Designing a nanobody against a transcriptional regulator

The target is a transcriptional regulator, or possibly one domain of it.

Target sequence: MEFKDNIPIYFQIEQYLYRQIVMGKIKAGEKIPSVRKLALELTVNVNTVQRALQEMNAQGILYTKRGEGNFVTEDTELLTKTKQALINNELDEFVQNMKKLGVKEDSLVSVLENYLKQSEGQDE

Starting nanobody, numbered sequentially rather than by an antibody scheme: EVQLVESGGGLVQPGRSLTLSCAASGFTVSNYGMGWYRQAPGKQRELVAAIWLGRTNYADSVKGRFTISRDNAKNSIYLQMNSLRPEDTALYYCAALSFATLRTYWGQGTQVTVSS

The two are predicted to dock like this:
Amino acid sequence: MEFKDNIPIYFQIEQYLYRQIVMGKIKAGEKIPSVRKLALELTVNVNTVQRALQEMNAQGILYTKRGEGNFVTEDTELLTKTKQALINNELDEFVQNMKKLGVKEDSLVSVLENYLKQSEGQDE
Amino acid sequence: EVQLVESGGGLVQPGRSLTLSCAASGFTVSNYGMGWYRQAPGKQRELVAAIWLGRTNYADSVKGRFTISRDNAKNSIYLQMNSLRPEDTALYYCAALSFATLRTYWGQGTQVTVSS
């Protein structure tokens, strides 16, 4: 994982884990990798991982079982809202990038529709 | 185009209060990790407060004195700064973190000076 210099590393670890959860790589109620394993995988200090997990716990996306580690919340409404926010962030970035390329906002639906038809290999 | 415009900075005496505002355009604030950062002369930029999914996080140095809030209808975030200290003197930046790209969008900053 590559980190941006001007964003706290613990916050970037949070965003990485949010994405893993939203993508279904770590499911509701499932145990996340240990602090030590995450620190090795992400090549970061153990204390920085601990801070990221503490923030996610405070946000409700993780809960801790003493002596067992950290687990993804079973609050499916919160997980759904998190996924929706991530999708909407992707859409905001897409719209901004298309406008920079000169695509007008009222053309975006047709541009995307045509692209998807080509990607699906439709015969018509 | 993404824009963040801070306002509300100024010169205030210690112990007084100030409210910073940040108006966002070109994106929806609830879809981003929103926050306030500050940079004092000769120091690195540091996170002051952040808000995501209705949850808030604060630097230890401002807990109990500062409050971040978000108004989705006005597409804005705020920082209520109470009990201001000379150590709070800094250029304050509004920031939006994109979860898709991990890119941070920055405002131009608004100066807060706490002095007798």

All structures and outcomes below are computed predictions that have not been checked by experiment.

Mutant 1. N31D changes a CDR1 asparagine that lies against target N88 and hydrogen bonds to D92 and, through its backbone, to N89. Predicted affinity decreases, and the mutant cannot be placed reliably on the target. A likely cause is repulsion between the new carboxylate and target D92.

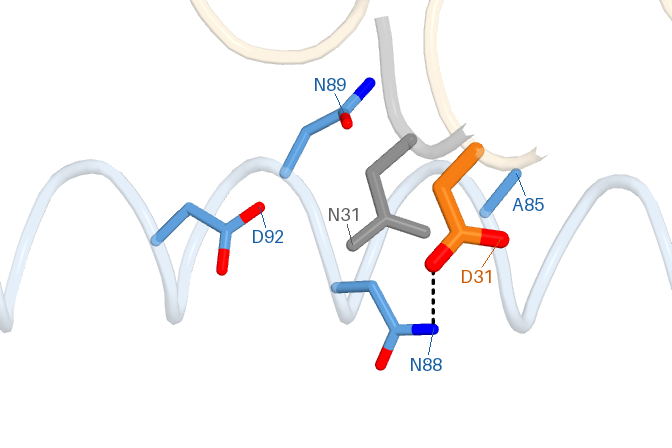
Binder edit N31D near target N88, N89 and D92, with the old side chain in gray, the new one in orange and target residues in blue. Each close-up shows one of several predicted models, with close polar atoms joined by dashes; the text follows the consensus of the predictions, so the two can differ.

Mutant 2. L53R replaces a CDR2 leucine that rests on target T82. The modelled interface deteriorates sharply, leaving no dependable binding geometry. Position 53 probably needs a nonpolar side chain, since partly burying an arginine strips water from its charge.

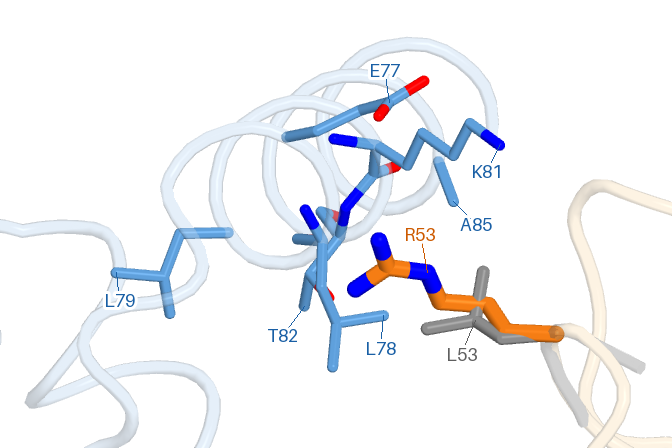
L53R, overlaid on the earlier design's pose, near target L78, K81 and T82.

Mutant 3. Y32S shortens a CDR1 tyrosine that packs against target N89 and D92 and hydrogen bonds to E93 and Q96. The edit is expected to reduce affinity, and the mutant's position is uncertain. Serine keeps a hydroxyl, but presumably cannot reach the same partners or cover the same surface.

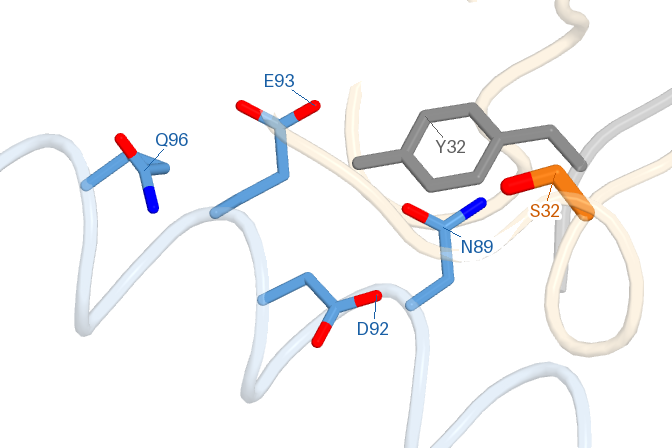
Y32S beside target N89, D92, E93 and Q96.

Mutant 4. Y32N puts an amide in place of the same tyrosine, which spans the target helix from N89 to Q96. Predicted affinity decreases greatly, again without a trustworthy pose. With both small polar replacements faring poorly, the ring's reach and packing appear to matter beyond a mere ability to hydrogen bond.

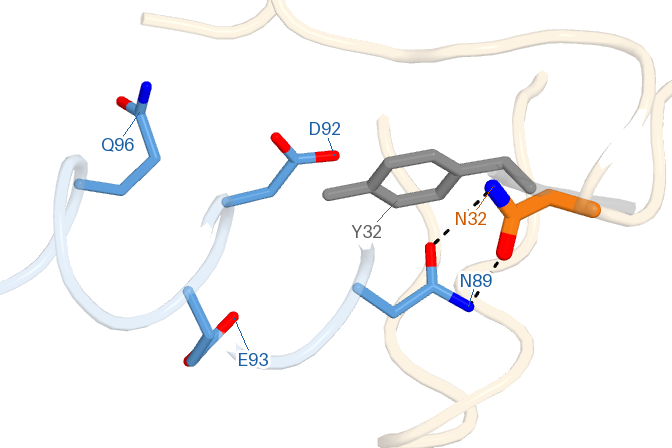
Y32N beside target N89, D92, E93 and Q96.

Mutant 5. G33L adds a side chain at a CDR1 position with no consistent target contact. The modelled interface improves, and this mutant replaces the starting design as the running best. The leucine packs against target F11, probably burying aromatic surface that glycine leaves uncovered.

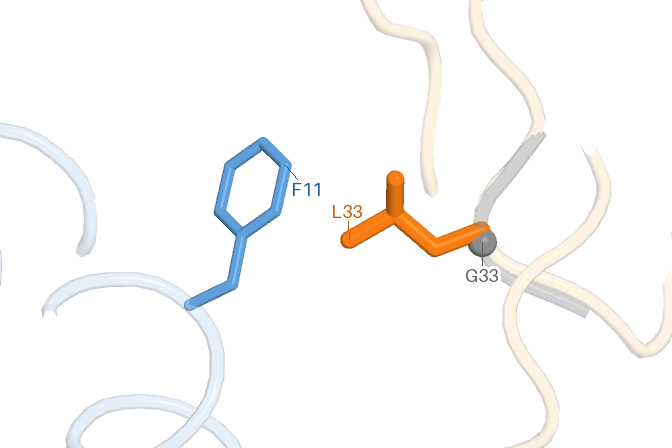
G33L and target F11.

Mutant 6. F27L and R55Y come together. In CDR1, F27 only grazes target D92 and Q96; in CDR2, R55 lies against target Q59 and G60 and hydrogen bonds to the Q59 backbone. The pair is expected to reduce affinity substantially, and no reliable pose emerges. Leucine might support CDR1 less well, or tyrosine might crowd the target, but the two effects cannot be separated.

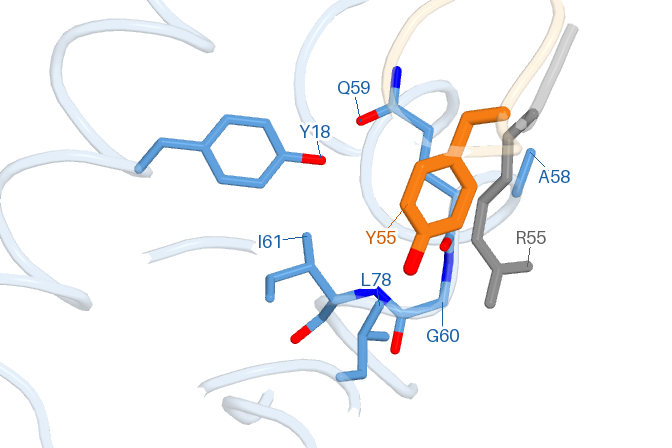
R55Y, superimposed on the earlier design's pose, near target A58, Q59 and G60.

Mutant 7. L53H and S98R alter the leucine on target T82 and a CDR3 serine that hydrogen bonds to target N89 and E93. Predicted affinity decreases steeply, and the binding mode is unresolved. Arginine may be too large for the serine's site despite the nearby acid, and histidine may be too polar for position 53. Either or both could be responsible.

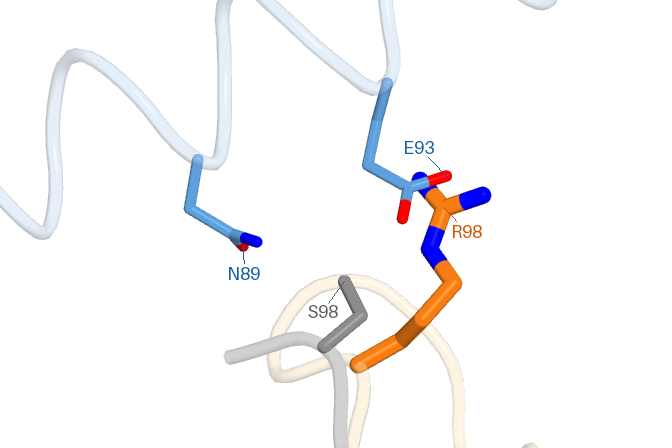
S98R, laid onto the earlier design's pose, with target N89 and E93.

Mutant 8. L97G removes a CDR3 side chain that touches target I7 and F11. Predicted affinity is essentially unchanged, and the running best keeps its leucine. The glycine merely brushes target Q15, which suggests that the lost packing is dispensable, perhaps because binder L33 also covers F11.

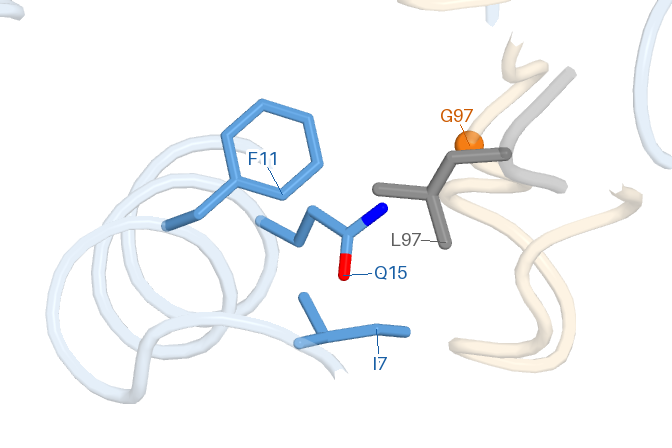
L97G with target I7, F11 and Q15.

Mutant 9. R103E reverses the charge of a CDR3 arginine that sits near the similarly positive target K100. The modelled interface is about as good as before, so the edit is not kept. The glutamate forms a salt bridge with target K4, while binder L102 loses its contact with target Q15. These changes may cancel, or the charges may be too well screened by water to matter much.

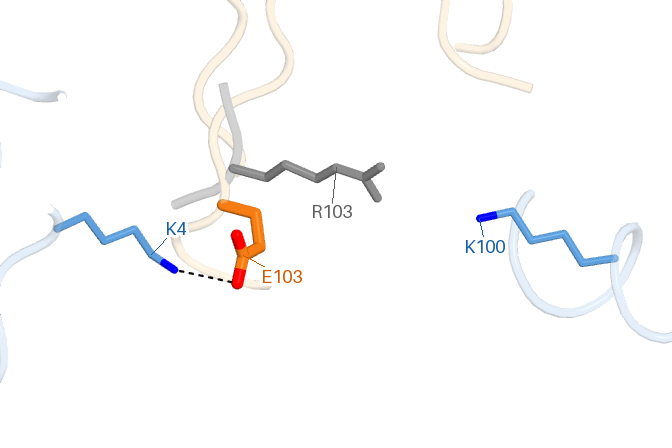
R103E with target K4 and K100.

Mutant 10. R55G strips away the CDR2 side chain that contacts target Q59 and G60 and bonds to the Q59 backbone. Predicted affinity increases greatly, and the running best now carries G33L and R55G. The glycine hardly meets target A58 and Q59, but elsewhere binder F99 gains packing on target E14, and binder Y105 on target E93. Removing bulk or freeing the loop backbone plausibly lets the whole nanobody settle better, which would outweigh the arginine's own contacts.

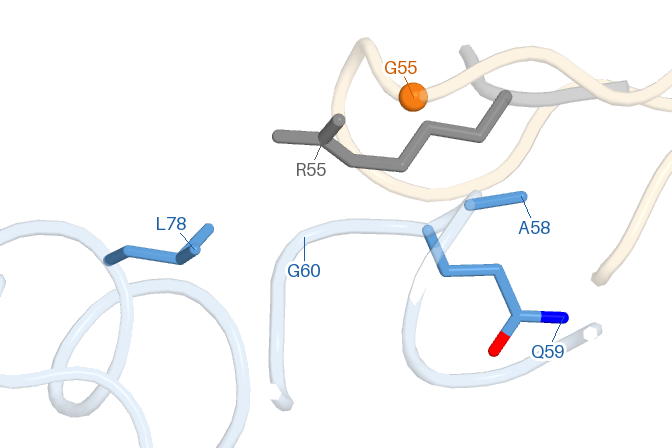
R55G near target A58, Q59 and G60.

Mutant 11. T56A and T104I replace a CDR2 threonine that skims target A58 and a CDR3 threonine with no persistent contact in the running best. Together they are expected to enhance affinity, and both are carried forward. The alanine still only skims A58, whereas the isoleucine packs against target I7. That hydrophobic pairing is an appealing explanation, although neither edit is tested alone.

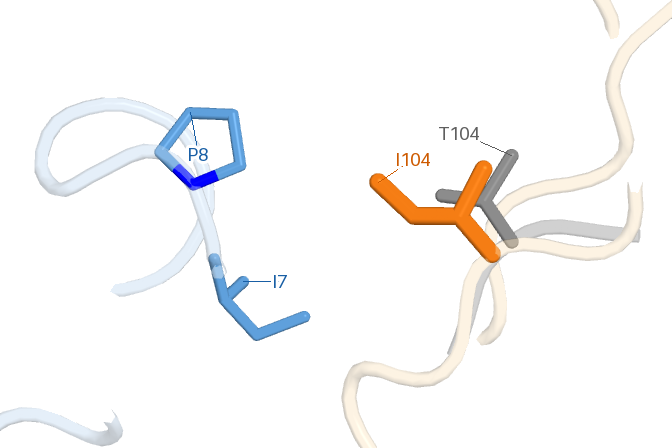
T104I beside target I7 and P8.

Mutant 12. L102H changes a CDR3 leucine nestled among target K4, F11, Q12 and Q15. The modelled interface deteriorates. Histidine touches target I7, Q12 and Q15 and hydrogen bonds to Q15, but leaves K4 and F11. Binder W52, L53 and I104 also pick up contacts. Losing the leucine's nonpolar fit against F11 may cost more than these additions return.

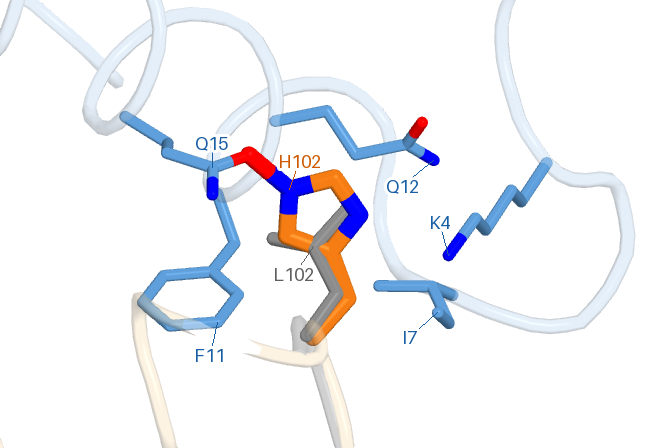
L102H among target K4, I7, F11, Q12 and Q15.

Mutant 13. Y32T and A56W shrink the tyrosine bonded to target E93 and Q96 and enlarge the alanine next to target A58. Predicted affinity decreases sharply, with no credible placement of the nanobody. Loss of the tyrosine could suffice, judging from mutants 3 and 4, though the bulky tryptophan may contribute.

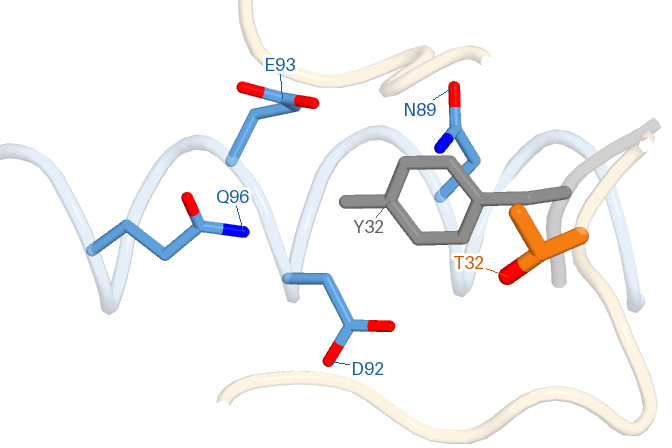
Y32T, overlaid on the earlier design's pose, with target N89, D92, E93 and Q96.

Mutant 14. A100N enlarges a CDR3 alanine that fits against target N89 and E90 and makes backbone hydrogen bonds to R19 and N89. The edit is expected to reduce affinity greatly. The asparagine bonds to target E90 and the L86 backbone, and its own backbone now pairs with target Q15 and R19. Meanwhile, binder S98 loses its bond to target E93, and binder F99 loses both its packing on target L86 and its backbone bond to N89. The larger residue seems to make room by displacing its neighbours.

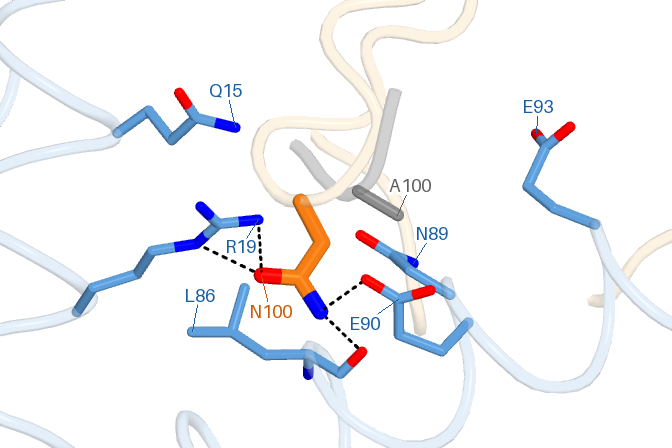
A100N among target Q15, R19, L86, N89, E90 and E93.

Mutant 15. L97R introduces a charge where the binder's leucine now touches only target F11. Predicted affinity holds roughly steady, and the running best stays as it is. Arginine retains the F11 contact and adds salt bridges to target E14 and E55. Other contacts shift, with binder Y32, for example, trading its hydrogen bond to target Q96 for one to N89. Such rearrangements, plus the cost of desolvating charges, may offset the bridges.

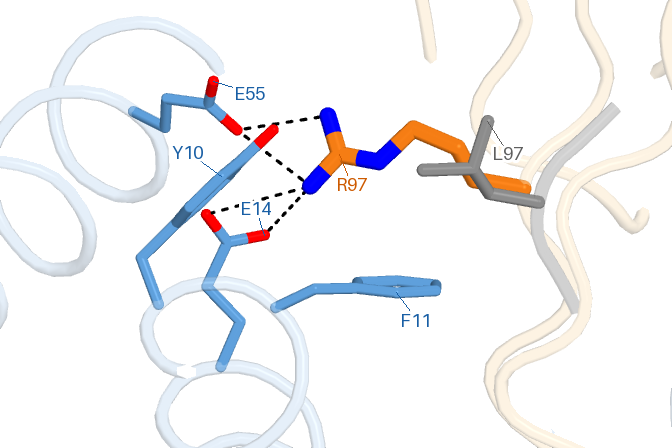
L97R with target F11, E14 and E55.

Mutant 16. G55R and L97G restore the arginine where glycine lightly touches target A58 and Q59, and remove the leucine on target F11. The modelled interface deteriorates. Arginine regains its contacts with target Q59 and G60, and the new glycine scarcely reaches F11. Binder W52 loses its packing on target Y18, and binder Y105 its bond to target Q96. The arginine is the likelier cause, given mutant 10 and the neutral result for L97G in an earlier background.

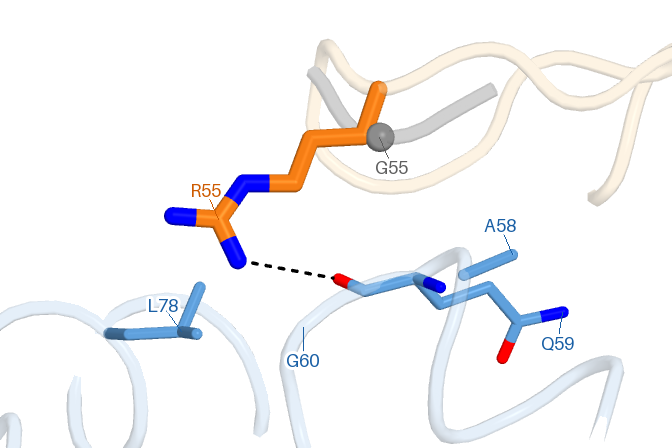
G55R near target A58, Q59 and G60.

Mutant 17. I104L swaps the CDR3 isoleucine on target I7 for its isomer. Predicted affinity decreases. Leucine still meets I7, and binder A100 gains a backbone bond to target Q15. However, binder S98 loses its bond to target E93, and binder F99 comes away from target F11 and L86. Isoleucine's branching close to the backbone may help hold CDR3 in shape.

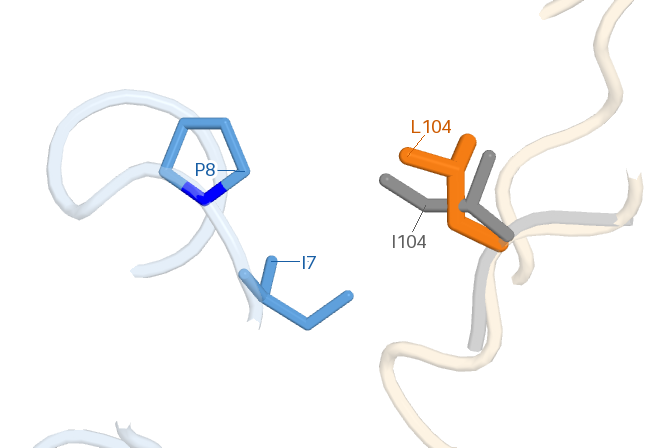
I104L beside target I7 and P8.

Mutant 18. W52I replaces a CDR2 tryptophan that hydrogen bonds to target Y18 and lies across Y18, Q59, A85 and L86. The modelled interface deteriorates severely. Isoleucine reaches only Q59, probably because it lacks the broad indole needed to span this patch, and its side chain cannot hydrogen bond.

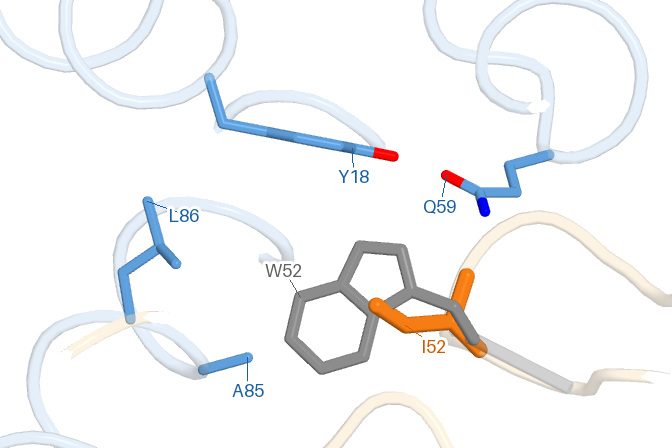
W52I with target Y18, Q59, A85 and L86.

Mutant 19. N31Y puts a ring in place of the asparagine that touches target N88 and N89 and hydrogen bonds to N89 and D92. Predicted affinity is about the same, and the edit is not adopted. Tyrosine keeps the packing without either bond. Those bonds therefore seem replaceable, which supports charge as the trouble with N31D.

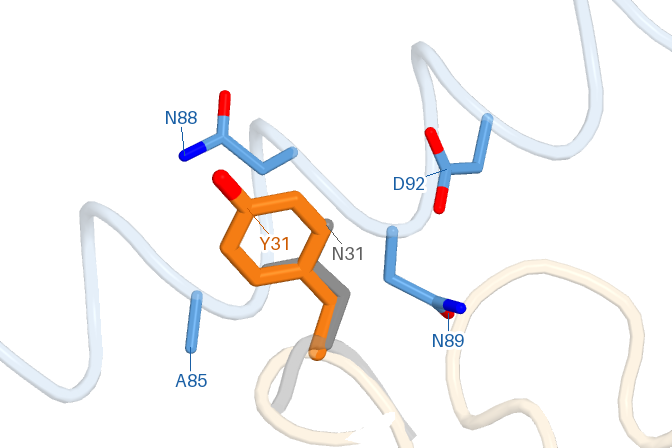
N31Y near target N88, N89 and D92.

The best design overall is mutant 11, which carries G33L, R55G, T56A and T104I. Its modelled interface is far better than that of the starting nanobody and is predicted with confidence.

Final sequence: EVQLVESGGGLVQPGRSLTLSCAASGFTVSNYLMGWYRQAPGKQRELVAAIWLGGANYADSVKGRFTISRDNAKNSIYLQMNSLRPEDTALYYCAALSFATLRIYWGQGTQVTVSS

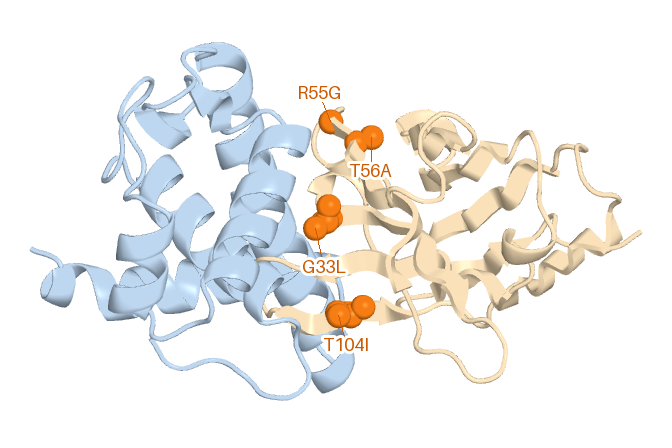
The whole final complex, with the target in pale blue, the binder in pale orange and side chains that differ from the start as orange spheres.

The predictions favor a binder that meets the polar target helix around N89, D92, E93 and Q96 with well-placed, uncharged hydrogen bonding groups. Binder position 32 does best with tyrosine, and the small CDR3 residues S98 and A100 fit closely against the same helix. Between them, binder F99 packs on target F11, E14, Q15, Y18 and L86. It is never edited, but both mutants that pull it off L86 have lower predicted affinity. In CDR2, the large aromatic W52 is favored over an aliphatic residue for spanning target Y18, A85 and L86.

Around these anchors, the predictions favor nonpolar side chains: leucines at binder positions 33 and 102 against target F11, leucine at 53 against target L78 and T82, and isoleucine rather than leucine at 104 against target I7. Binder position 55 does best as glycine. Position 97 is tolerant, 103 accepts either charge, and 31 accepts asparagine or tyrosine.

The binder changes to avoid, on these predictions, are an acid at 31, an arginine at 53, a smaller residue at 32 or 52, and added bulk at 55 or 100. New salt bridges bring no clear predicted gain here, and new hydrogen bonds do not appear to make up for disturbed packing.